# Mutating a nanobody against a Dabb family protein

The target was a Dabb family protein from Coprobacillaceae: MIKHMVMWNLQEGKTVEDAKMVKSKLEGLKNEIDFLKEIHVYLNYLTSSDRQIVLECLFETEDDLKAYQVHPKHVAVSNFVKSVTNDRVCIDYQM

The starting binder was a 122-residue nanobody: QVQLQESGGGLVQAGGSLRLSCAASGRTSSINLRGWFRQAPGKEREFVAAVLISSGKTYNADSVKGRFTISRDNAKNTVSLQMNSLKPEDTAVYYCAAVQYDESRGYYVIYWGQGTQVTVSS

Computed backbone of the complex, before any changes:
């Protein structure tokens, strides 16, 4: 199993409504990408946090992660996420 | 740039078969994924099938599993969709897609064909 974790901040001038849209669009991919086993976005960060948005995805294989990243439905959502976020960090690991 | 052209659409009776083809031209050497989507009137474009170029692994939407098969042609620039056991609900415009990483911009670009109509009559 492969865990894909990504964290961002909101761009200056963006609001909690933009973050909710990020969550809605990313989590909606669960219904469109069969091999995406789990996807969760969390917005309730604590004051100790260096980031405001966290994405957690689960895949069976590394090939499935690659297919997700290049899936046209994900590419469309990723373009929106880039338009409202910055400071992206990512870690991918085997469980 | 990548240009995509679909062919093989048409009218077919329920239970019948069609084979769609998608030819790619232009800068095709770094394509990451090729696939098929479809769009019925009044609906959003939905995923049908794809092949991951790096491994050759294929993916199908649940609605078409066991009936549709995506394959790459030996010509390297053609991807096909064999559609068997067609149903009226498969009626849609079918689009081929290619996804390529644009290294100069640092993001993925989606290329779409013009679409080919598939109509399945009951």

The site was a largely helical surface, with the target's Val70, Pro72 and Val75 forming a nonpolar patch near Asp63, Asp64 and Lys66. Numbering runs sequentially along each chain, without an antibody scheme. Every structure and effect I report came from computation, not measurement. Each step was compared with the current lead, the best design up to then.

## S55T+I110L

The binder's Ser55, in CDR2, hydrogen-bonded to the target's Asp63, while Ile110, in CDR3, lay against Pro72 and Val75. With S55T+I110L, predicted binding worsened. Thr55 only grazed Asp63, Leu110 lost Val75, and the binder's Glu44 neared the target's like-charged Glu32. Either mutation could have been responsible.

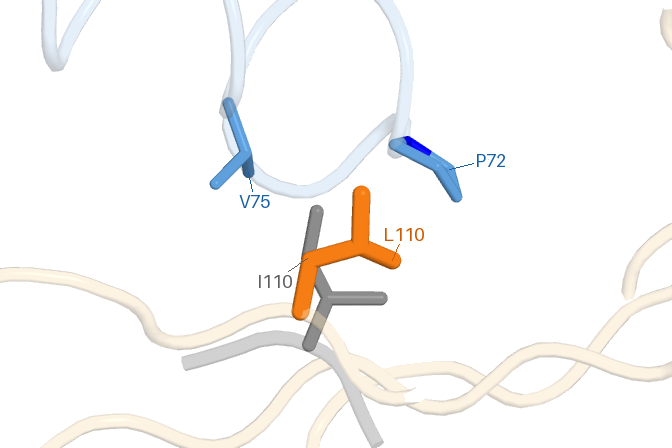
I110L beside Pro72 and Val75, with the old side chain gray, the new one orange and target residues blue. In every panel, a dashed line is a polar contact in that particular model; only those that persist from model to model count as bonds in the text.

## Y107L

Tyr107, in CDR3, just brushed the target's Lys82. Introduced into this binder, Y107L was a predicted improvement and joined the current lead. Leucine made only glancing contact with Asn79 and Lys82, which hardly explained the gain.

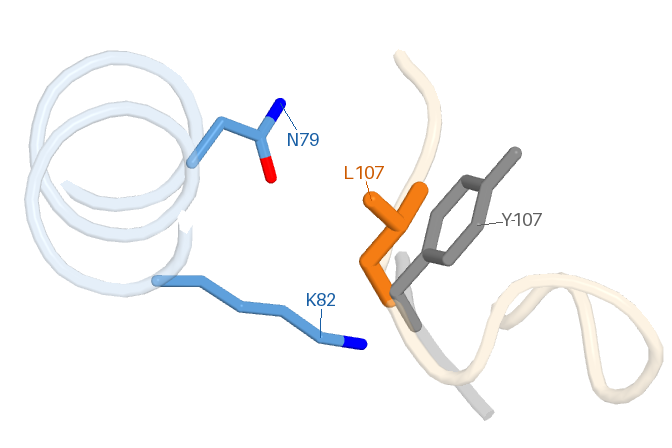
Y107L near the target's Asn79 and Lys82.

## Y108V

Next door, Tyr108 covered the target's Val70 and Val75. For Y108V, predicted binding went sharply downward. No reliable complex emerged; valine was probably too short to replace the ring.

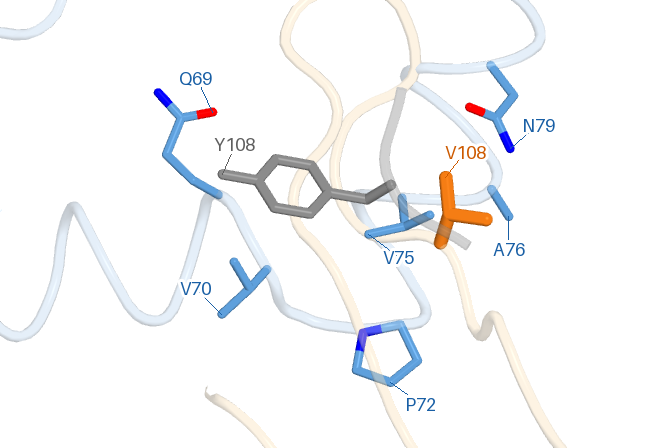
Y108V laid onto the earlier design's pose, with the target's Val70, Val75 and surrounding residues.

## L33H

Leu33, in CDR1, rested on the target's Val70 and Pro72. As I read the prediction, L33H was a large loss. The binder could not be placed with confidence, perhaps because a polar ring suited this greasy surface poorly.

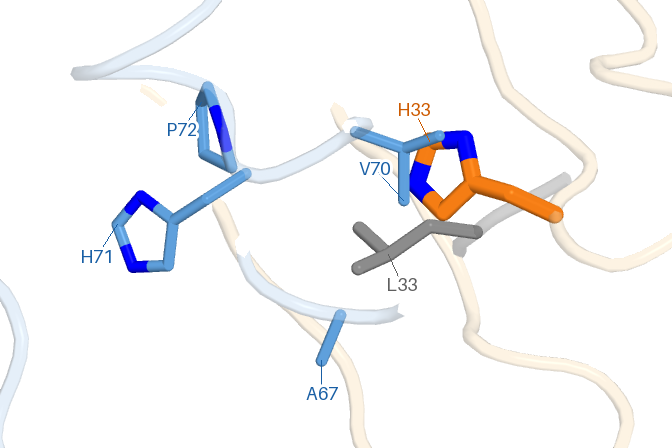
L33H by the target's Ala67, Val70, His71 and Pro72.

## L33E

L33E put an acid where that leucine met Val70 and Pro72. The modelled complex was likely far looser than the current lead's. The pose was again uncertain, and burying a charge against hydrocarbon would plausibly be costly.

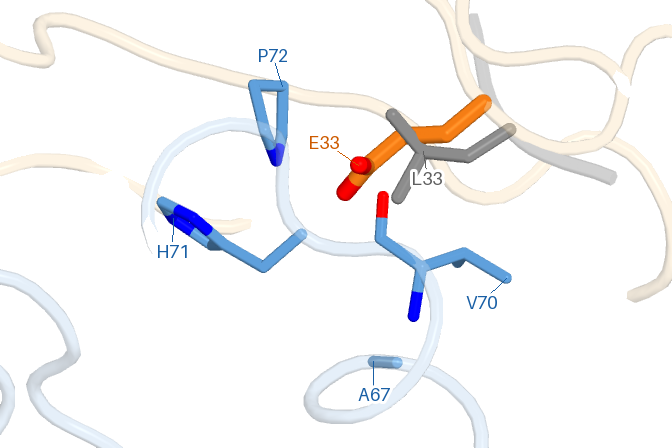
L33E by the target's Ala67, Val70, His71 and Pro72.

## Y59H

Tyr59, in CDR2, leaned on the target's Phe35 and Ala67 and hydrogen-bonded to Asp64. With Y59H, predicted binding worsened greatly. There was no dependable pose, but the shorter histidine presumably could not do both jobs.

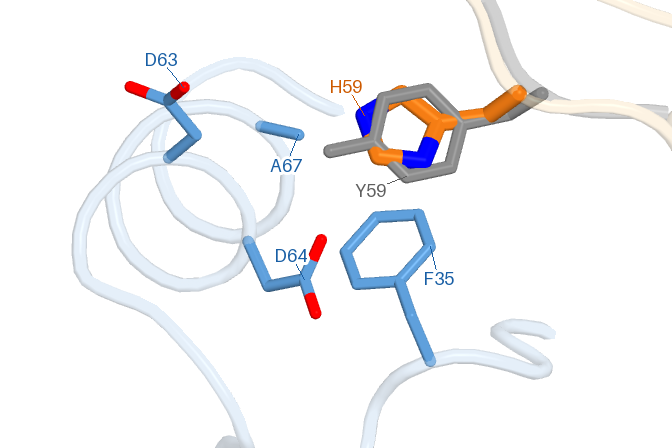
Y59H with the target's Phe35, Asp63, Asp64 and Ala67.

## V99T

Val99, in CDR3, touched the target's Val70 and Pro72. V99T was a neutral change for predicted binding and was not kept. Threonine held both contacts and hydrogen-bonded to Val70's backbone, while the binder's Trp112 met Pro72. The new bond may simply have repaid the cost of burying a hydroxyl.

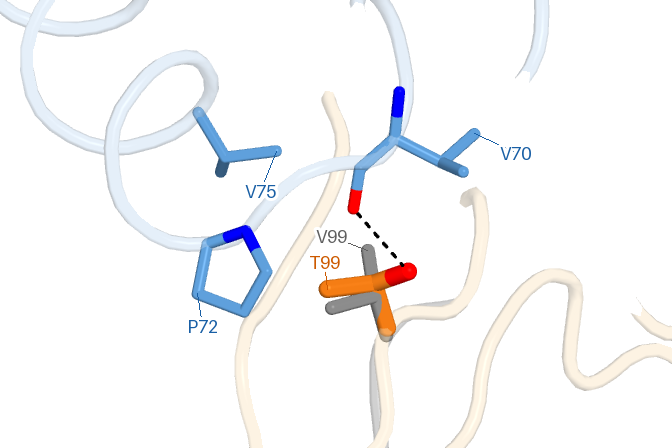
V99T facing the target's Val70, Pro72 and Val75.

## I110R

Ile110 still sat against the target's Pro72 and Val75. With I110R, predicted binding fell steeply. No convincing arrangement appeared, and I suspect arginine was too long and too charged for this spot.

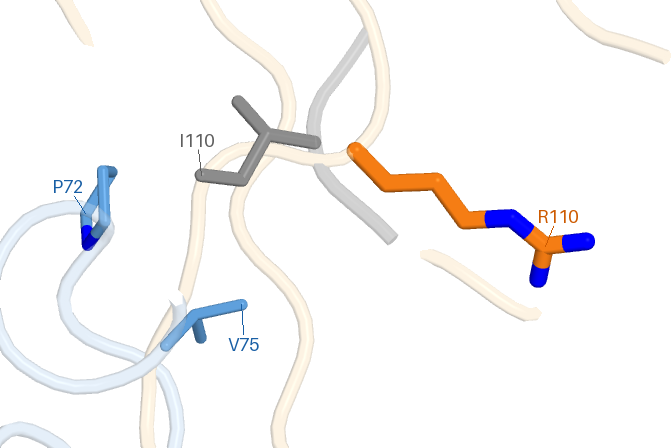
I110R laid onto the earlier design's pose, beside the target's Pro72 and Val75.

## L33F+S55H

Leu33 contacted the target's Val70 and Pro72, and Ser55 now only skimmed Asp63. To my eye, L33F+S55H was a predicted loss. Phe33 added His71 and His55 reached Lys66. Other contacts shifted too: the binder's Leu52 left Asp63, and Tyr108 gained a backbone hydrogen bond with Asn79. The bulkier pair may have disturbed the fit, though I could not separate their effects.

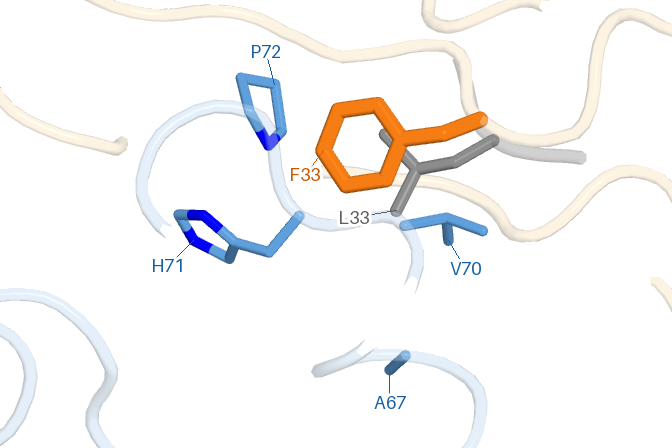
L33F by the target's Ala67, Val70, His71 and Pro72.

## K57A

Lys57, in CDR2, formed a salt bridge with the target's Asp64. The complex bearing K57A was predicted to be about as tight as the current lead's, so lysine stayed. Alanine gave up the bridge and touched Asp63, suggesting that the charge pair contributed little.

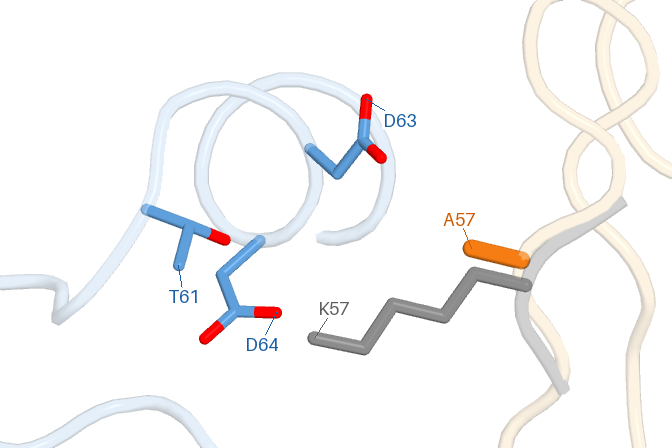
K57A near the target's Thr61, Asp63 and Asp64.

## I110V

I110V trimmed one carbon from the side chain meeting the target's Pro72 and Val75. Predicted binding improved, and valine was carried forward. Both contacts survived, and the binder's framework Trp112 settled against Pro72. The smaller residue may have let the surfaces fit more closely.

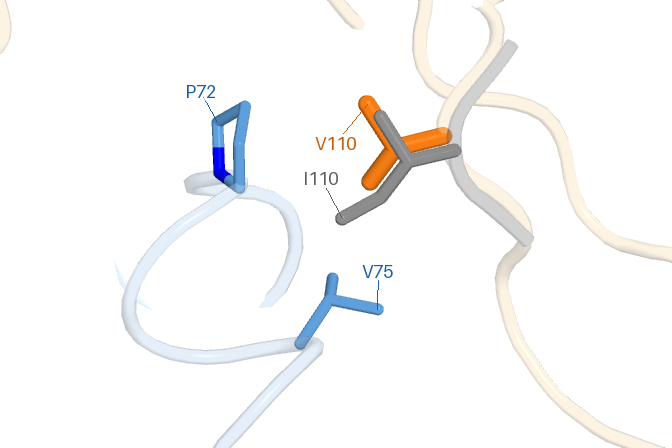
I110V beside the target's Pro72 and Val75.

## S55R

In the current lead, Ser55 hydrogen-bonded to the target's Asp63. S55R proved neutral for predicted binding and was set aside. Arginine formed a salt bridge with Asp63, a residue that the binder's Lys57 and Tyr59 now also engaged. Competition from water may have cancelled the benefit.

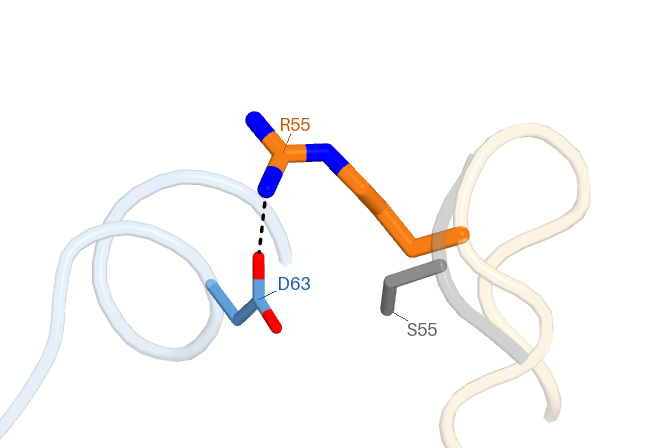
S55R with the target's Asp63.

## V110W

The binder's Val110 nestled against Pro72 and Val75. For V110W, the predicted direction was sharply downward. No trustworthy pose remained, probably because tryptophan overfilled a space that suited valine.

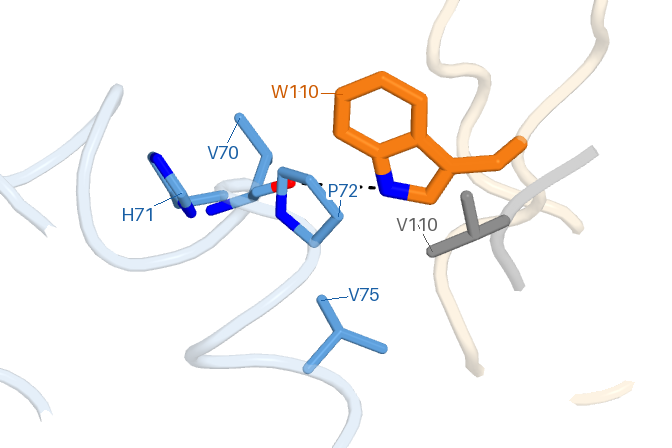
V110W with the target's Val70, His71, Pro72 and Val75.

## K57R

Lys57 still paired with the target's Asp64. I saw K57R as a non-event for predicted binding, and the current lead stood. Arginine kept the bridge, as one might expect of another long cation, and the binder's Tyr59 gained a hydrogen bond to Asp64's backbone.

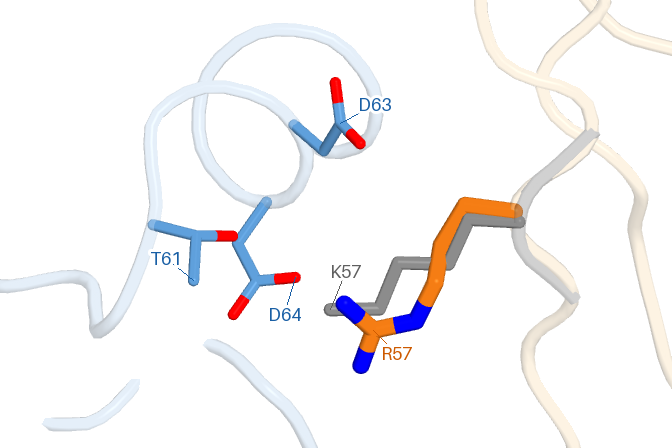
K57R near the target's Thr61, Asp63 and Asp64.

## N32E+E103D

Asn32, in CDR1, lay against the target's Val70, while Glu103, in CDR3, had no lasting target contact. The modelled complex with N32E+E103D was likely tighter, and both mutations entered the current lead. The binder's Glu32 kept Val70 and formed a salt bridge with Lys66, Tyr59 bonded to Asp63's backbone, and Asp103 remained unengaged. The bridge was a plausible cause, but neither mutation was tested alone.

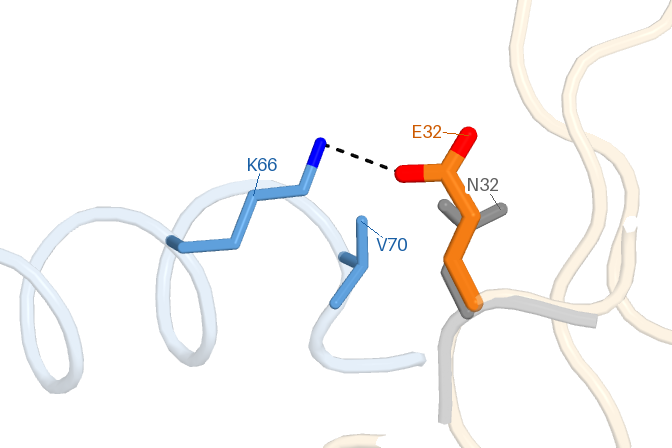
N32E with the target's Lys66 and Val70.

## Y59F

Tyr59 now contacted the target's Phe35, Asp64 and Ala67, hydrogen-bonding to Asp64 and to Asp63's backbone. With Y59F, predicted binding worsened. The ring kept its neighbors but lost both bonds, and the binder's Glu44 approached the target's Glu32. A new hydrogen bond from Lys57 to the target's Thr61 did not compensate. Taken with Y59H, this suggested that both the hydroxyl and tyrosine's reach mattered.

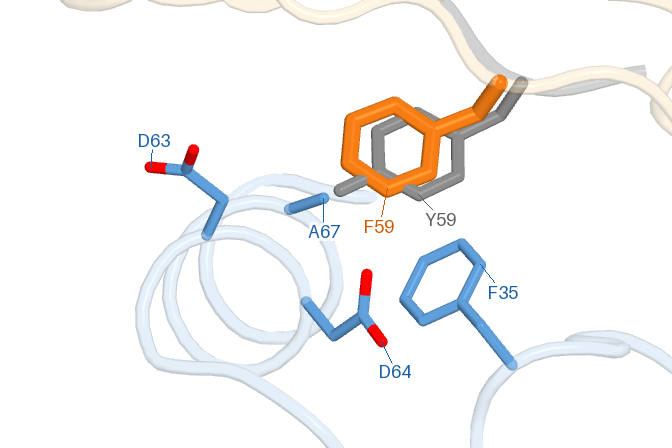
Y59F with the target's Phe35, Asp63, Asp64 and Ala67.

## L33H+Y108N

Leu33 touched the target's Val70, while Tyr108 spanned Val70 and Val75 and hydrogen-bonded to Lys66. L33H+Y108N was a major setback for predicted binding. His33 reached Val70 and Pro72, but Asn108 retained only Val75, and the binder's Gly106 lost its backbone hydrogen bond with Lys82. Both mutations made the patch's covering more polar, but L33H had already fared badly alone, so asparagine's share was unclear.

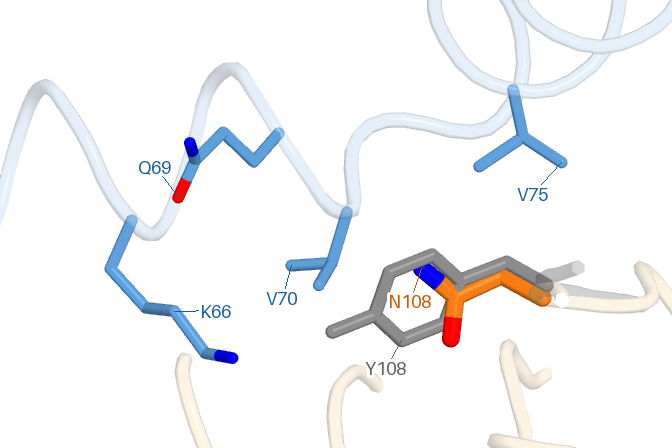
Y108N with the target's Lys66, Gln69, Val70 and Val75.

## V99T

V99T returned in the updated lead, where Val99 still met the target's Val70 and Pro72. Predicted binding moved neither up nor down, and valine stayed. Threonine again bonded to Val70's backbone but lost Pro72, while the binder's Glu44 neared the target's Glu32. Gains and losses apparently balanced.

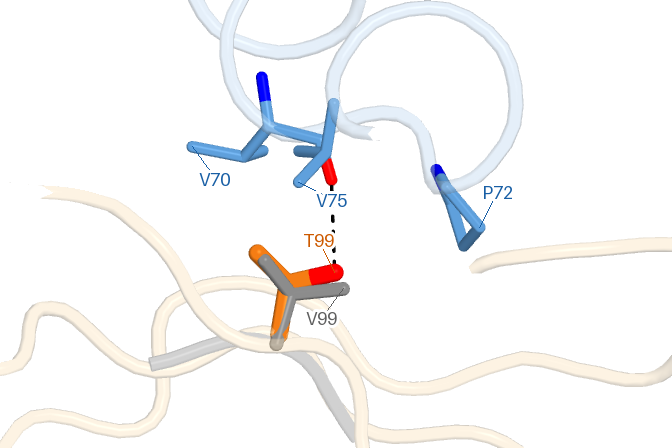
V99T facing the target's Val70, Pro72 and Val75.

## K57F

K57F replaced the lysine bridged to the target's Asp64 with an aromatic ring. I read it as a predicted loss. Phenylalanine scarcely reached Asp64. Since alanine had been tolerated, the trouble was probably a bulky nonpolar group beside acidic residues, more than the missing bridge.

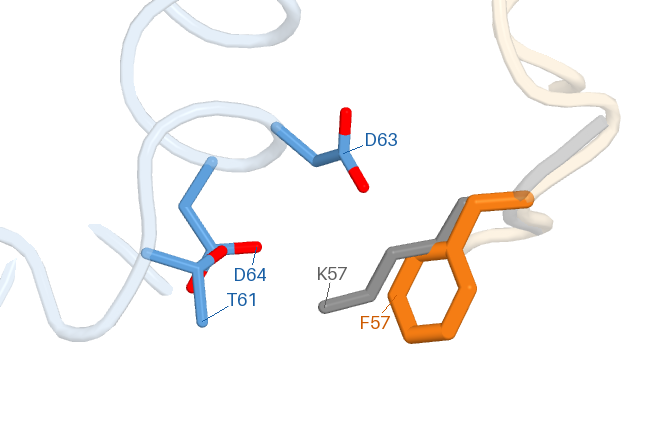
K57F near the target's Thr61, Asp63 and Asp64.

## The overall best design

The best design carried N32E+E103D+Y107L+I110V. Its interface was modelled with confidence, and it was predicted to bind far better than the starting nanobody.

Its sequence was: QVQLQESGGGLVQAGGSLRLSCAASGRTSSIELRGWFRQAPGKEREFVAAVLISSGKTYNADSVKGRFTISRDNAKNTVSLQMNSLKPEDTAVYYCAAVQYDDSRGLYVVYWGQGTQVTVSS

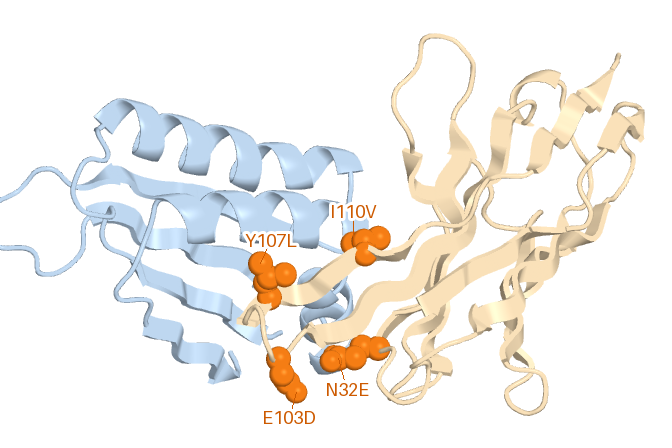
The final complex, with the target pale blue, the binder pale orange and side chains that differ from the start as orange spheres.

## What this target wanted

The predictions favored a well-fitted, largely nonpolar cover over the target's Val70, Pro72 and Val75. On the binder, that meant leucine at 33, valine or threonine at 99, tyrosine's large ring at 108 and a small branched valine at 110. Framework residues Phe37, Arg45, Phe47 and Trp112 also contacted the stretch from His71 to Lys73, though none was varied.

Around that patch, they favored tyrosine at 59, with its ring against the target's Phe35 and Ala67 and its hydroxyl toward Asp63 and Asp64. Leucine was preferred to tyrosine at 107, and glutamate at 32, facing Lys66, was favored in company with Asp103. Salt bridges from 55 and 57 appeared optional.

The predictions argued against polar or charged residues at 33, long or bulky ones at 110, shrinking 108, replacing Tyr59 and putting a large nonpolar ring at 57.